# Minibinder variants against a Bacillota macro domain

A strand lysine, offering both its backbone and its long side chain, marked this site on a macro domain-containing protein from Bacillota. An 85-residue helical minibinder met the site with its first two helices. All structures and outcomes here were predicted by computation, and none was checked in the laboratory.

Target sequence: MTQIIYLKGDATNPIAKGNKIIAHICNDAGGWGKGFVLAISRKWKQPEKEYRKWYRDKNNFKLGEVQLVPVLNYISVCNMIGQKGTKTGSKGAPIRYEAVESCLEKLAEIAKEQQASIHMPRIGCGLAGGKWELIEPIIRKTLTVKGVAVYIYDFD

Starting binder: NPRFERIATLMSEIIMKFEKRGAAEKDIEKLKNYLRKYIDEYDKPNPDKALMKKIALDHAKHARKVGTPPDILKLIKEVEKLANQ

Backbone model:
Amino acid sequence: MTQIIYLKGDATNPIAKGNKIIAHICNDAGGWGKGFVLAISRKWKQPEKEYRKWYRDKNNFKLGEVQLVPVLNYISVCNMIGQKGTKTGSKGAPIRYEAVESCLEKLAEIAKEQQASIHMPRIGCGLAGGKWELIEPIIRKTLTVKGVAVYIYDFD
Amino acid sequence: NPRFERIATLMSEIIMKFEKRGAAEKDIEKLKNYLRKYIDEYDKPNPDKALMKKIALDHAKHARKVGTPPDILKLIKEVEKLANQ
């Protein structure tokens, strides 16, 4: 059974061989200005461009949906809509755990089809206000139980 | 297995610290290759634990050749300790 492997480093510079998908949480409000998305945009402009187009078009742009954006022959970025808005509101933090689960279920099928490993920061734990002790079990339930290799990157 | 996962974390931290200190790219890539091989073996259904130990110790050996500033040497020693358990 594949385990979650924790590394020190930058998820936008994934270490494994073969096809790799860099996954991260997006909001449902079209925002792309803070957090891990800036690291993505410093390396590749296309994920931000495709996310903004997806938001403008509103074609299936909602919580639980994903968008796969190729950036190199062996690397794609997966934009996962897993948070509502960008600010804490009356329903608490922006994170939506059920949406994250739906995103990761879709990501699992993509990863299996492409024989790709998954590379993520501690998704949902920054500005989205999520708790890793709630997110990690979802990653196991959706990805690692299905044999998908997962790498979590802690950047100093 | 927490011990093997901890070793991978330490190996990656050694790499990150050498990168921040401006170590030669060739040395960084060699350390990354050891980490990749270690992870590839760990992800197998029945990992060869003796091979994983050898890879971790080879990573530590090469890291010592790159340099032993106190913060990095502490990490190298922990890799060696855990690998030899």
């Amino acid at each position: 059974m594949t385990q979650i492997i924790y590394l020190k480093g930058d998820a936008t510079n994934p270490i494994a061989k073969g096809n790799k998908i860099i996954a991260h949480i997006c909001n449902d409000a079209g925002g792309w200005g803070k957090g891990f998305v800036l690291a993505i945009s410093r390396k590749w402009k296309q994920p931000e461009k495709e996310y903004r187009k997806w938001y403008r078009d509103k074609n299936n742009f909602k919580l639980g949906e994903v968008q796969l954006v190729p950036v190199l022959n062996y690397i794609s970025v997966c934009n996962m809509i897993g948070q509502k808005g960008t600010k804490t509101g009356s329903k608490g933090a922006p994170i939506r755990y059920e949406a994250v689960e739906s995103c990761l279920e879709k990501l699992a099928e993509i990863a299996k089809e492409q024989q790709a490993s998954i590379h993520m920061p501690r998704i949902g734990c920054g500005l989205a206000g999520g708790k890793w002790e709630l997110i990690e079990p979802i990653i196991r339930k959706t990805l690692t139980v299905k044999g998908v290799a997962v790498y979590i990157y802690d950047f100093d | 297995n927490p011990r093997f996962e901890r070793i991978a974390t330490l190996m990656s931290e050694i790499i990150m610290k050498f990168e921040k200190r401006g170590a030669a790219e060739k040395d960084i890539e060699k350390l990354k290759n050891y980490l990749r091989k270690y992870i590839d073996e760990y992800d197998k259904p029945n990992p060869d634990k003796a091979l994983m130990k050898k890879i971790a110790l080879d990573h530590a050996k090469h890291a010592r050749k790159v340099g032993t500033p106190p913060d990095i040497l502490k990490l190298i020693k922990e890799v060696e300790k855990l690998a030899n358990q």

Each variant made one replacement in the baseline, meaning the best design up to that point. Target residues are always labelled as such, and all others belong to the binder.

## 1. I39->S

I39, on helix 2, rested against target I5, L7 and Y151. Serine left the binder's predicted hold far looser than that of the starting design. The variant could not be placed reliably on the target, probably because a small polar side chain left this hydrophobic patch uncovered.

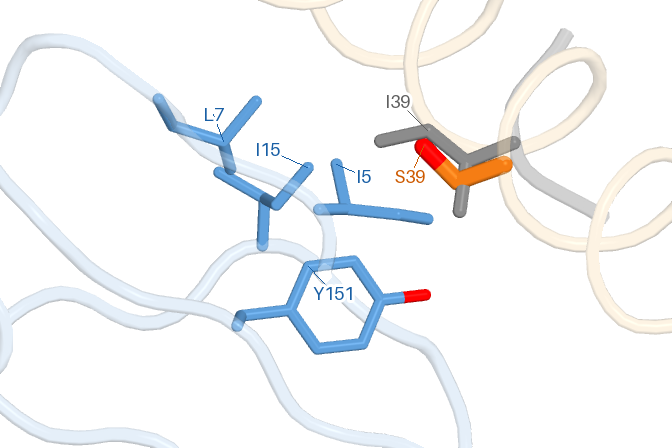
I39->S, with the old side chain in gray, the new one in orange and target I5, L7, I15 and Y151 in blue. In every panel, a dashed line is a polar contact in that particular model; the description keeps to bonds found in a majority of the models.

## 2. S12->Y

S12, on helix 1, lay against target L7 and K8 and hydrogen-bonded to that lysine's backbone. The modelled grip of the tyrosine variant loosened sharply. No dependable binding arrangement emerged, suggesting that the ring did not fit so close to the strand.

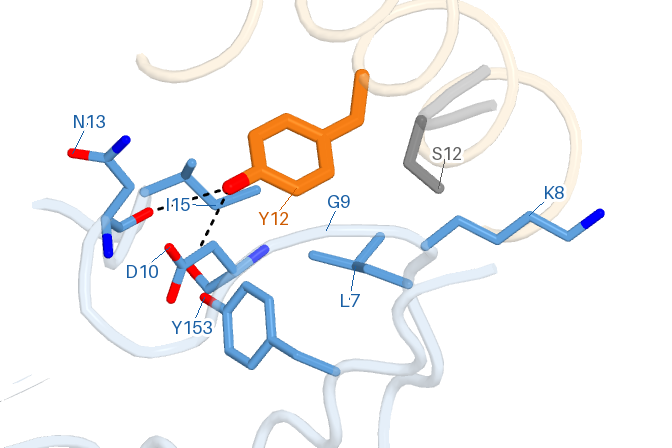
S12->Y among target residues including L7, K8, G9 and I15.

## 3. S12->T

This replacement added a methyl group to the serine beside target L7 and K8 while retaining a hydroxyl. Relative to the baseline, it made a far poorer predicted binder. The variant's placement was uncertain. Even a small branch may have crowded the strand or turned the hydroxyl away from its backbone partner.

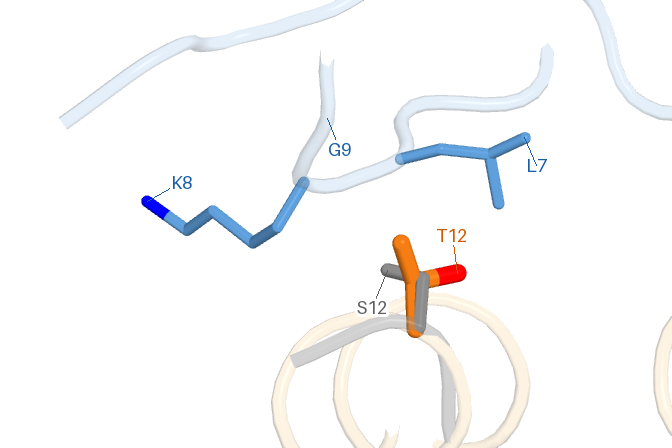
S12->T laid onto the earlier design's pose, beside target L7, K8 and G9.

## 4. E5->Q

E5, on helix 1, leaned on target Q3. With glutamine there, the design was predicted to bind far more tightly, and it became the baseline.

Q5 lay against target Y6 and hydrogen-bonded to its backbone. Elsewhere, F4 met target I5 and T9 met target K8, while Y42 left target I5 and D43 lost its hydrogen bond to target Y151. An amide can donate a hydrogen bond as well as accept one, which plausibly suited the strand backbone better than a carboxylate did.

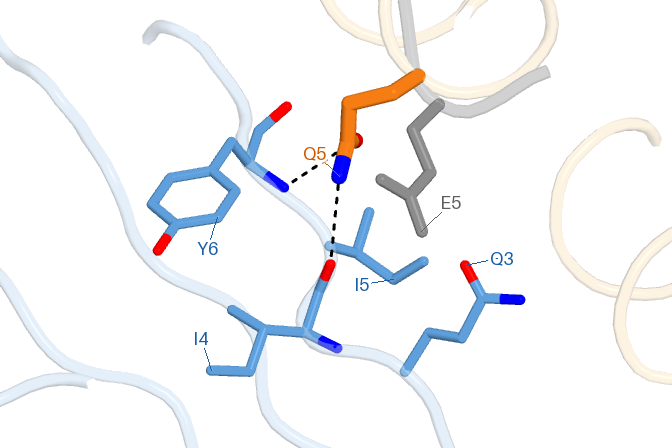
E5->Q alongside target Q3, I4, I5 and Y6.

## 5. K32->N

K32, on helix 2, touched I15 in a target loop. Asparagine left the computed hold much looser than the baseline's. With no trustworthy complex to inspect, the cause was unclear, though a short polar residue may have been a poor substitute for lysine's hydrocarbon stem.

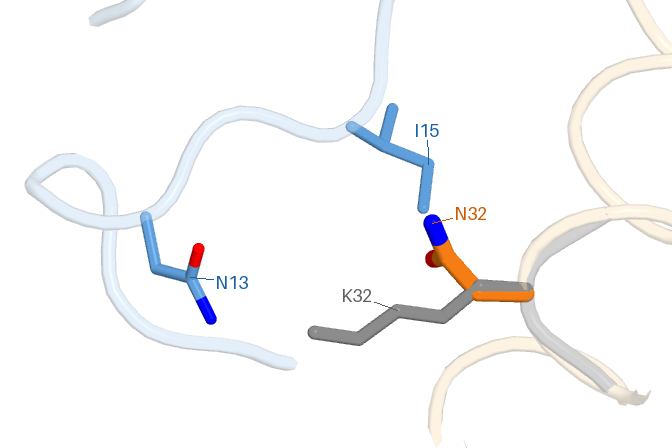
K32->N laid onto the earlier design's pose, near target N13 and I15.

## 6. E19->Q

E19, on helix 1, only grazed target N13. The predicted grip of the glutamine variant loosened. Q19 found no lasting partner on the target, and L35 lost contact with target L7. Removing the charge may have shifted the binder, but the contacts offered no clear explanation.

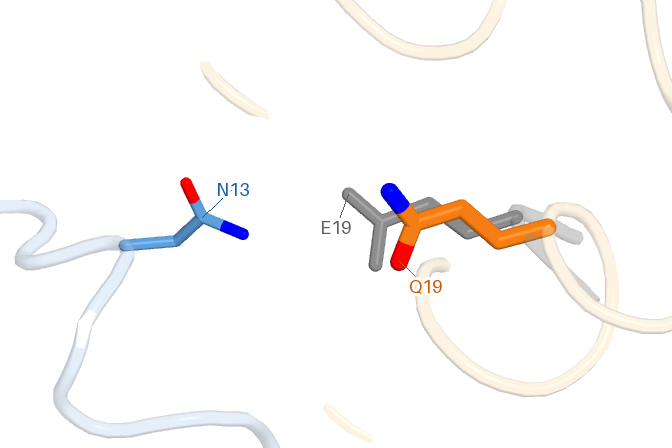
E19->Q near target N13.

## 7. S12->T

Threonine again replaced the serine bonded to the backbone of target K8, this time with Q5 present. Compared with the baseline, the variant was a much poorer binder in the prediction. It again lacked a reliable position on the target, so Q5 apparently could not offset a branch here.

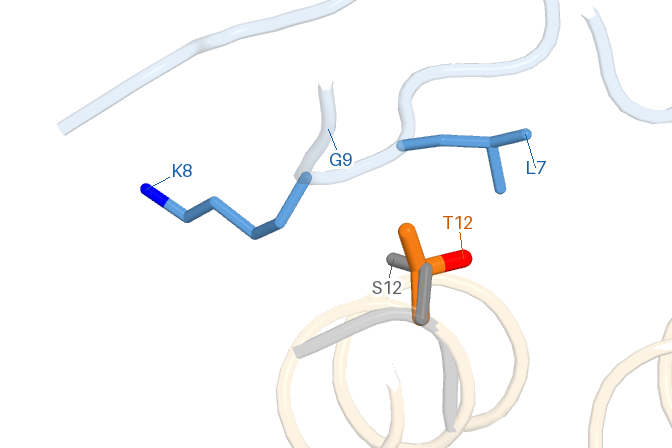
S12->T superimposed on the earlier design's pose, with target L7, K8 and G9.

## 8. D43->L

D43, on helix 2, had made no consistent target contact since Q5 was introduced. The leucine variant was computed to bind more tightly and was carried forward. L43 settled against target I5, probably extending the nonpolar face of the helix where a carboxylate had contributed little.

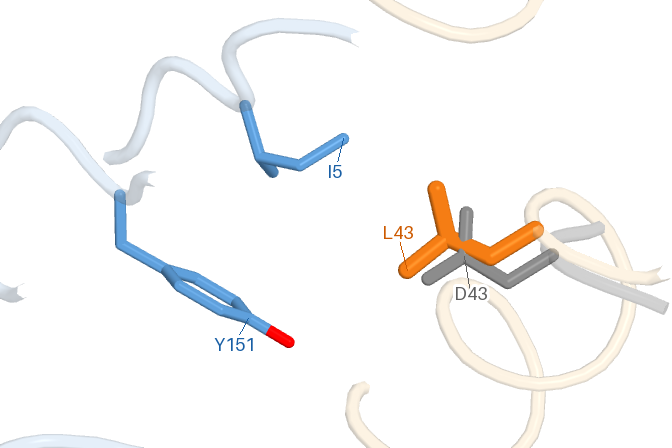
D43->L beside target I5 and Y151.

## 9. I39->V

I39 spanned target I5, L7 and Y151, and valine shortened it by one carbon. The replacement left the modelled hold looser than the baseline's. V39 kept target I5 and Y151 but fell short of target L7. Y42 regained target I5, while K32 lost target I15. The shorter reach may have mattered in this particular baseline.

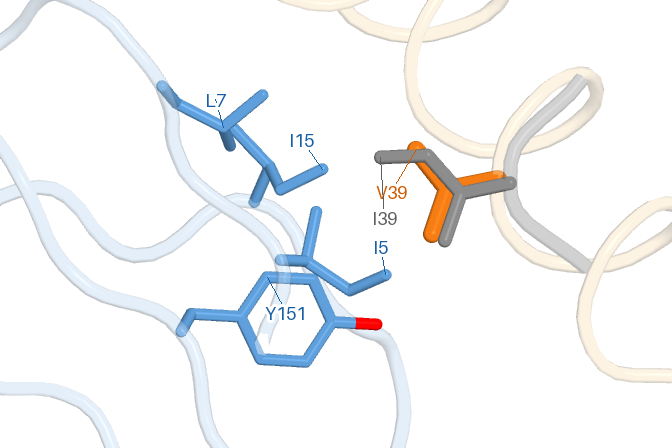
I39->V facing target I5, L7, I15 and Y151.

## 10. S12->Q

Glutamine put a longer polar side chain where serine had nestled against target L7 and K8. The variant's predicted grip loosened greatly, and no credible complex resulted. Together with tyrosine and threonine, this pointed to a lack of room that hydrogen-bonding ability could not overcome.

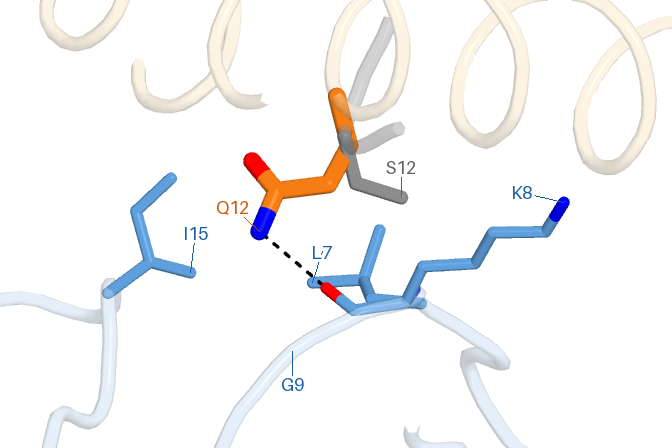
S12->Q beside target L7, K8, G9 and I15.

## 11. Q5->H

Q5 contacted target Y6 and hydrogen-bonded to its backbone. Relative to the baseline, histidine made a far poorer computed binder. H5 bonded to target Q3 instead. Like glutamate, it engaged that residue and missed target Y6, suggesting that glutamine's value lay in the particular backbone bond it formed.

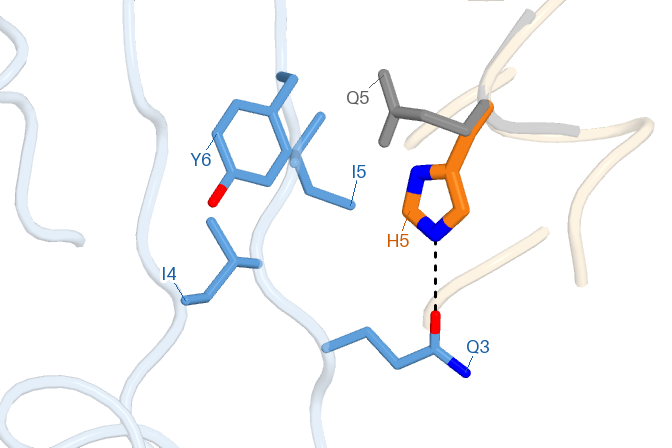
Q5->H alongside target Q3, I4, I5 and Y6.

## 12. E13->Q

E13, on helix 1, sat against target K8. With glutamine, the design was expected to bind more loosely. Q13 still touched the lysine, so the likely cost was the loss of attraction between opposite charges, although the glutamate had shown no salt bridge.

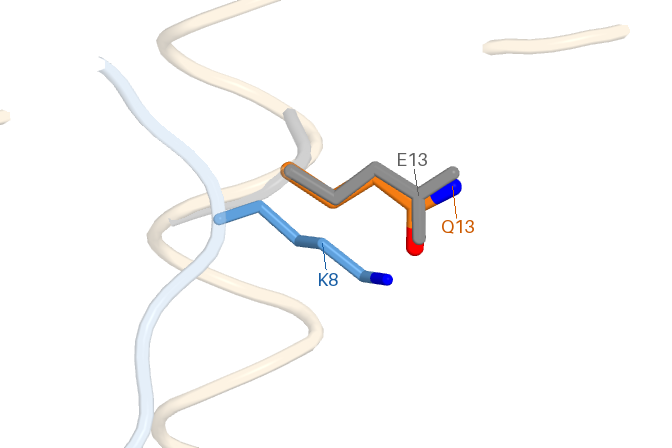
E13->Q next to target K8.

## 13. R36->I

R36, on helix 2, hydrogen-bonded to the backbone of target I15 and lay against target K17, bringing positive charges close together. Isoleucine left the predicted hold tighter, and this variant became the baseline.

I36 covered target I15, A16 and K17. Y42 regained target I5, while K32 drew back from target I15 and L35 from target L7. Relief of charge repulsion and nonpolar contact with the loop probably outweighed the lost hydrogen bond.

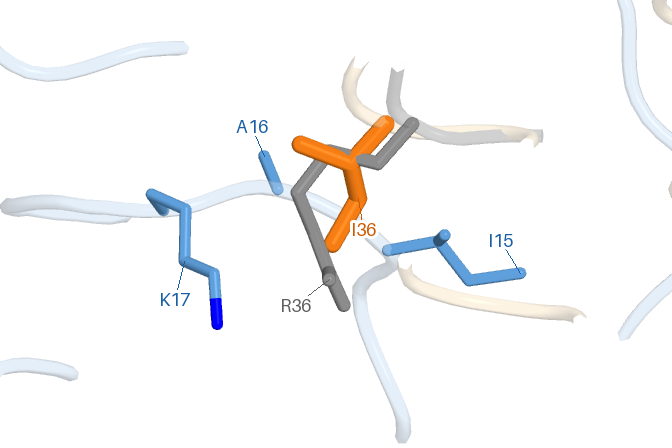
R36->I by target I15, A16 and K17.

## 14. I39->V

Valine again replaced the isoleucine touching target I5, L7 and Y151, now with I36 one helical turn away. The modelled grip neither tightened nor loosened appreciably, and the baseline kept I39.

V39 again missed target L7, but this time L35 picked up that residue and K32 returned to target I15. These neighbours may have compensated, which would explain why the same replacement fared differently in variant 9.

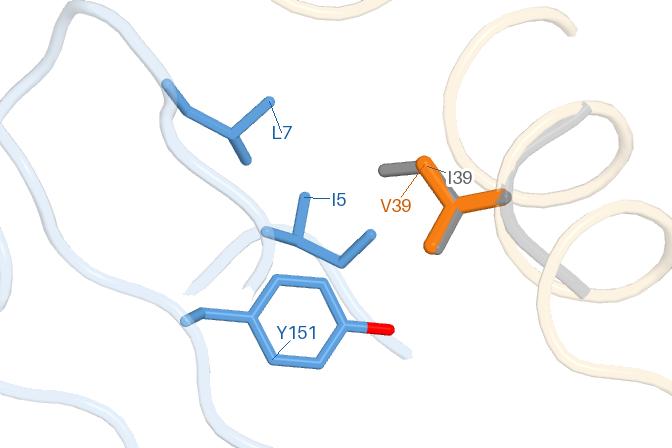
I39->V facing target I5, L7 and Y151.

## 15. M16->R

M16, on helix 1, lay along target K8. Against the baseline, arginine made a poorer predicted binder. R16 kept that contact and also reached target G9 and F155. Placing a positive charge beside the lysine probably cost more than the broader contact returned.

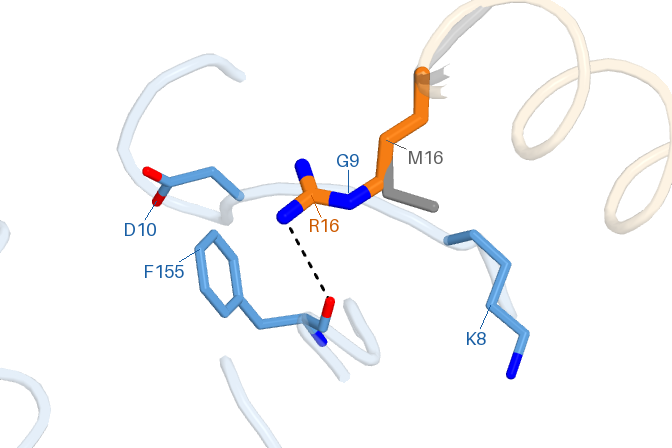
M16->R near target K8, G9, D10 and F155.

## 16. V79->I

V79 sat on helix 4, away from the interface. The isoleucine variant was predicted to bind much like the baseline and was not retained. I79 also stayed clear of the target, which likely explained the neutral result, although L35 regained target L7.

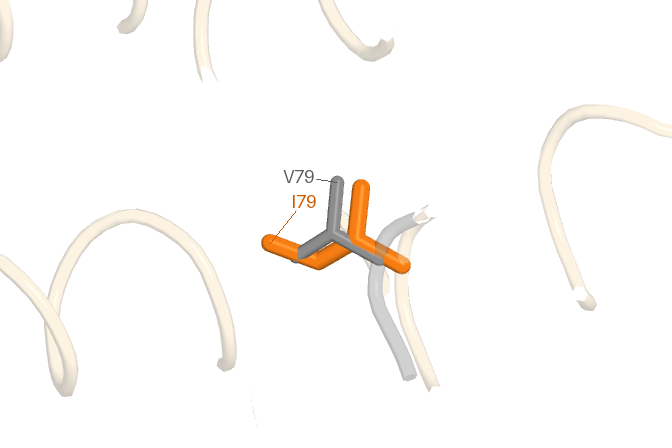
V79->I, with no target residue near enough to be drawn.

## 17. K32->H

In this baseline, K32 merely brushed target I15. Histidine left the computed hold looser. H32 pressed against target I15 and L35 regained target L7, so the contacts did not account for the decline.

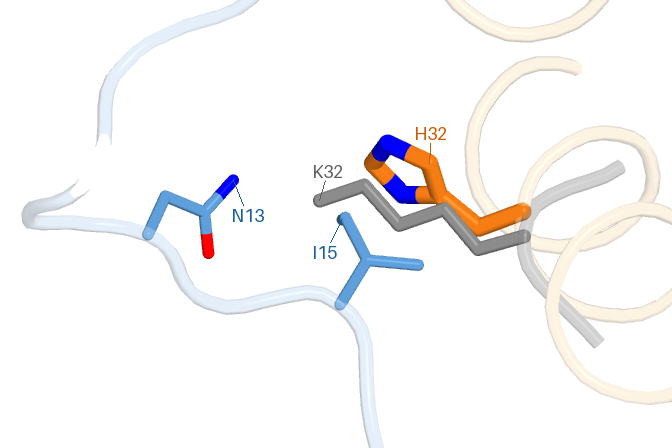
K32->H near target N13 and I15.

## The best design

The best design was variant 13, which combined E5->Q, D43->L and R36->I. It was predicted to bind far better than the starting design, and its interface was modelled with confidence.

Final binder: NPRFQRIATLMSEIIMKFEKRGAAEKDIEKLKNYLIKYIDEYLKPNPDKALMKKIALDHAKHARKVGTPPDILKLIKEVEKLANQ

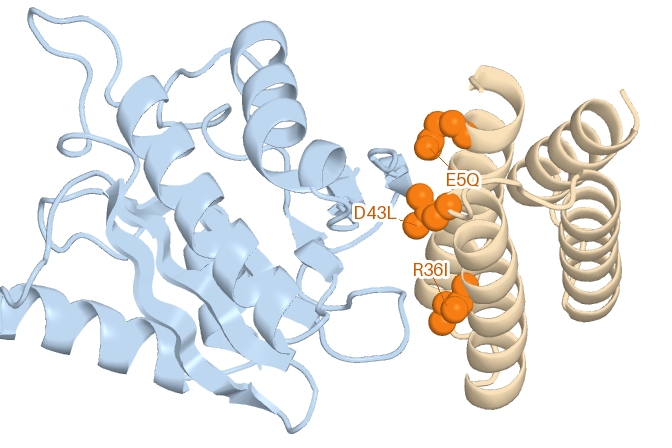
The final complex, with the target in pale blue, the binder in pale orange and the side chains that differ from the start as orange spheres.

## What this target wants from a binder

On helix 1, the predictions favored side chains that hydrogen-bonded to the target's strand backbone: Q5 and T9 to target Y6, and S12 to target K8. Glutamine far outperformed glutamate and histidine at position 5, and every larger residue tried at position 12 fared far worse than serine. Around target K8, acidic E13 and nonpolar M16 were preferred.

On helix 2, the predictions favored a hydrophobic face. L35 and I36 met the target loop around I15, I39 covered target I5, L7 and Y151, and Y42 and L43 closed over target I5. Valine was tolerated at position 39 only in the baseline containing I36.

The predictions argued against enlarging S12, putting a small polar residue at position 39, or placing arginine next to target K8 or K17. They also favored keeping E19 and K32 at the rim, where the replacements tried weakened modelled binding despite the sparse contacts of the original residues.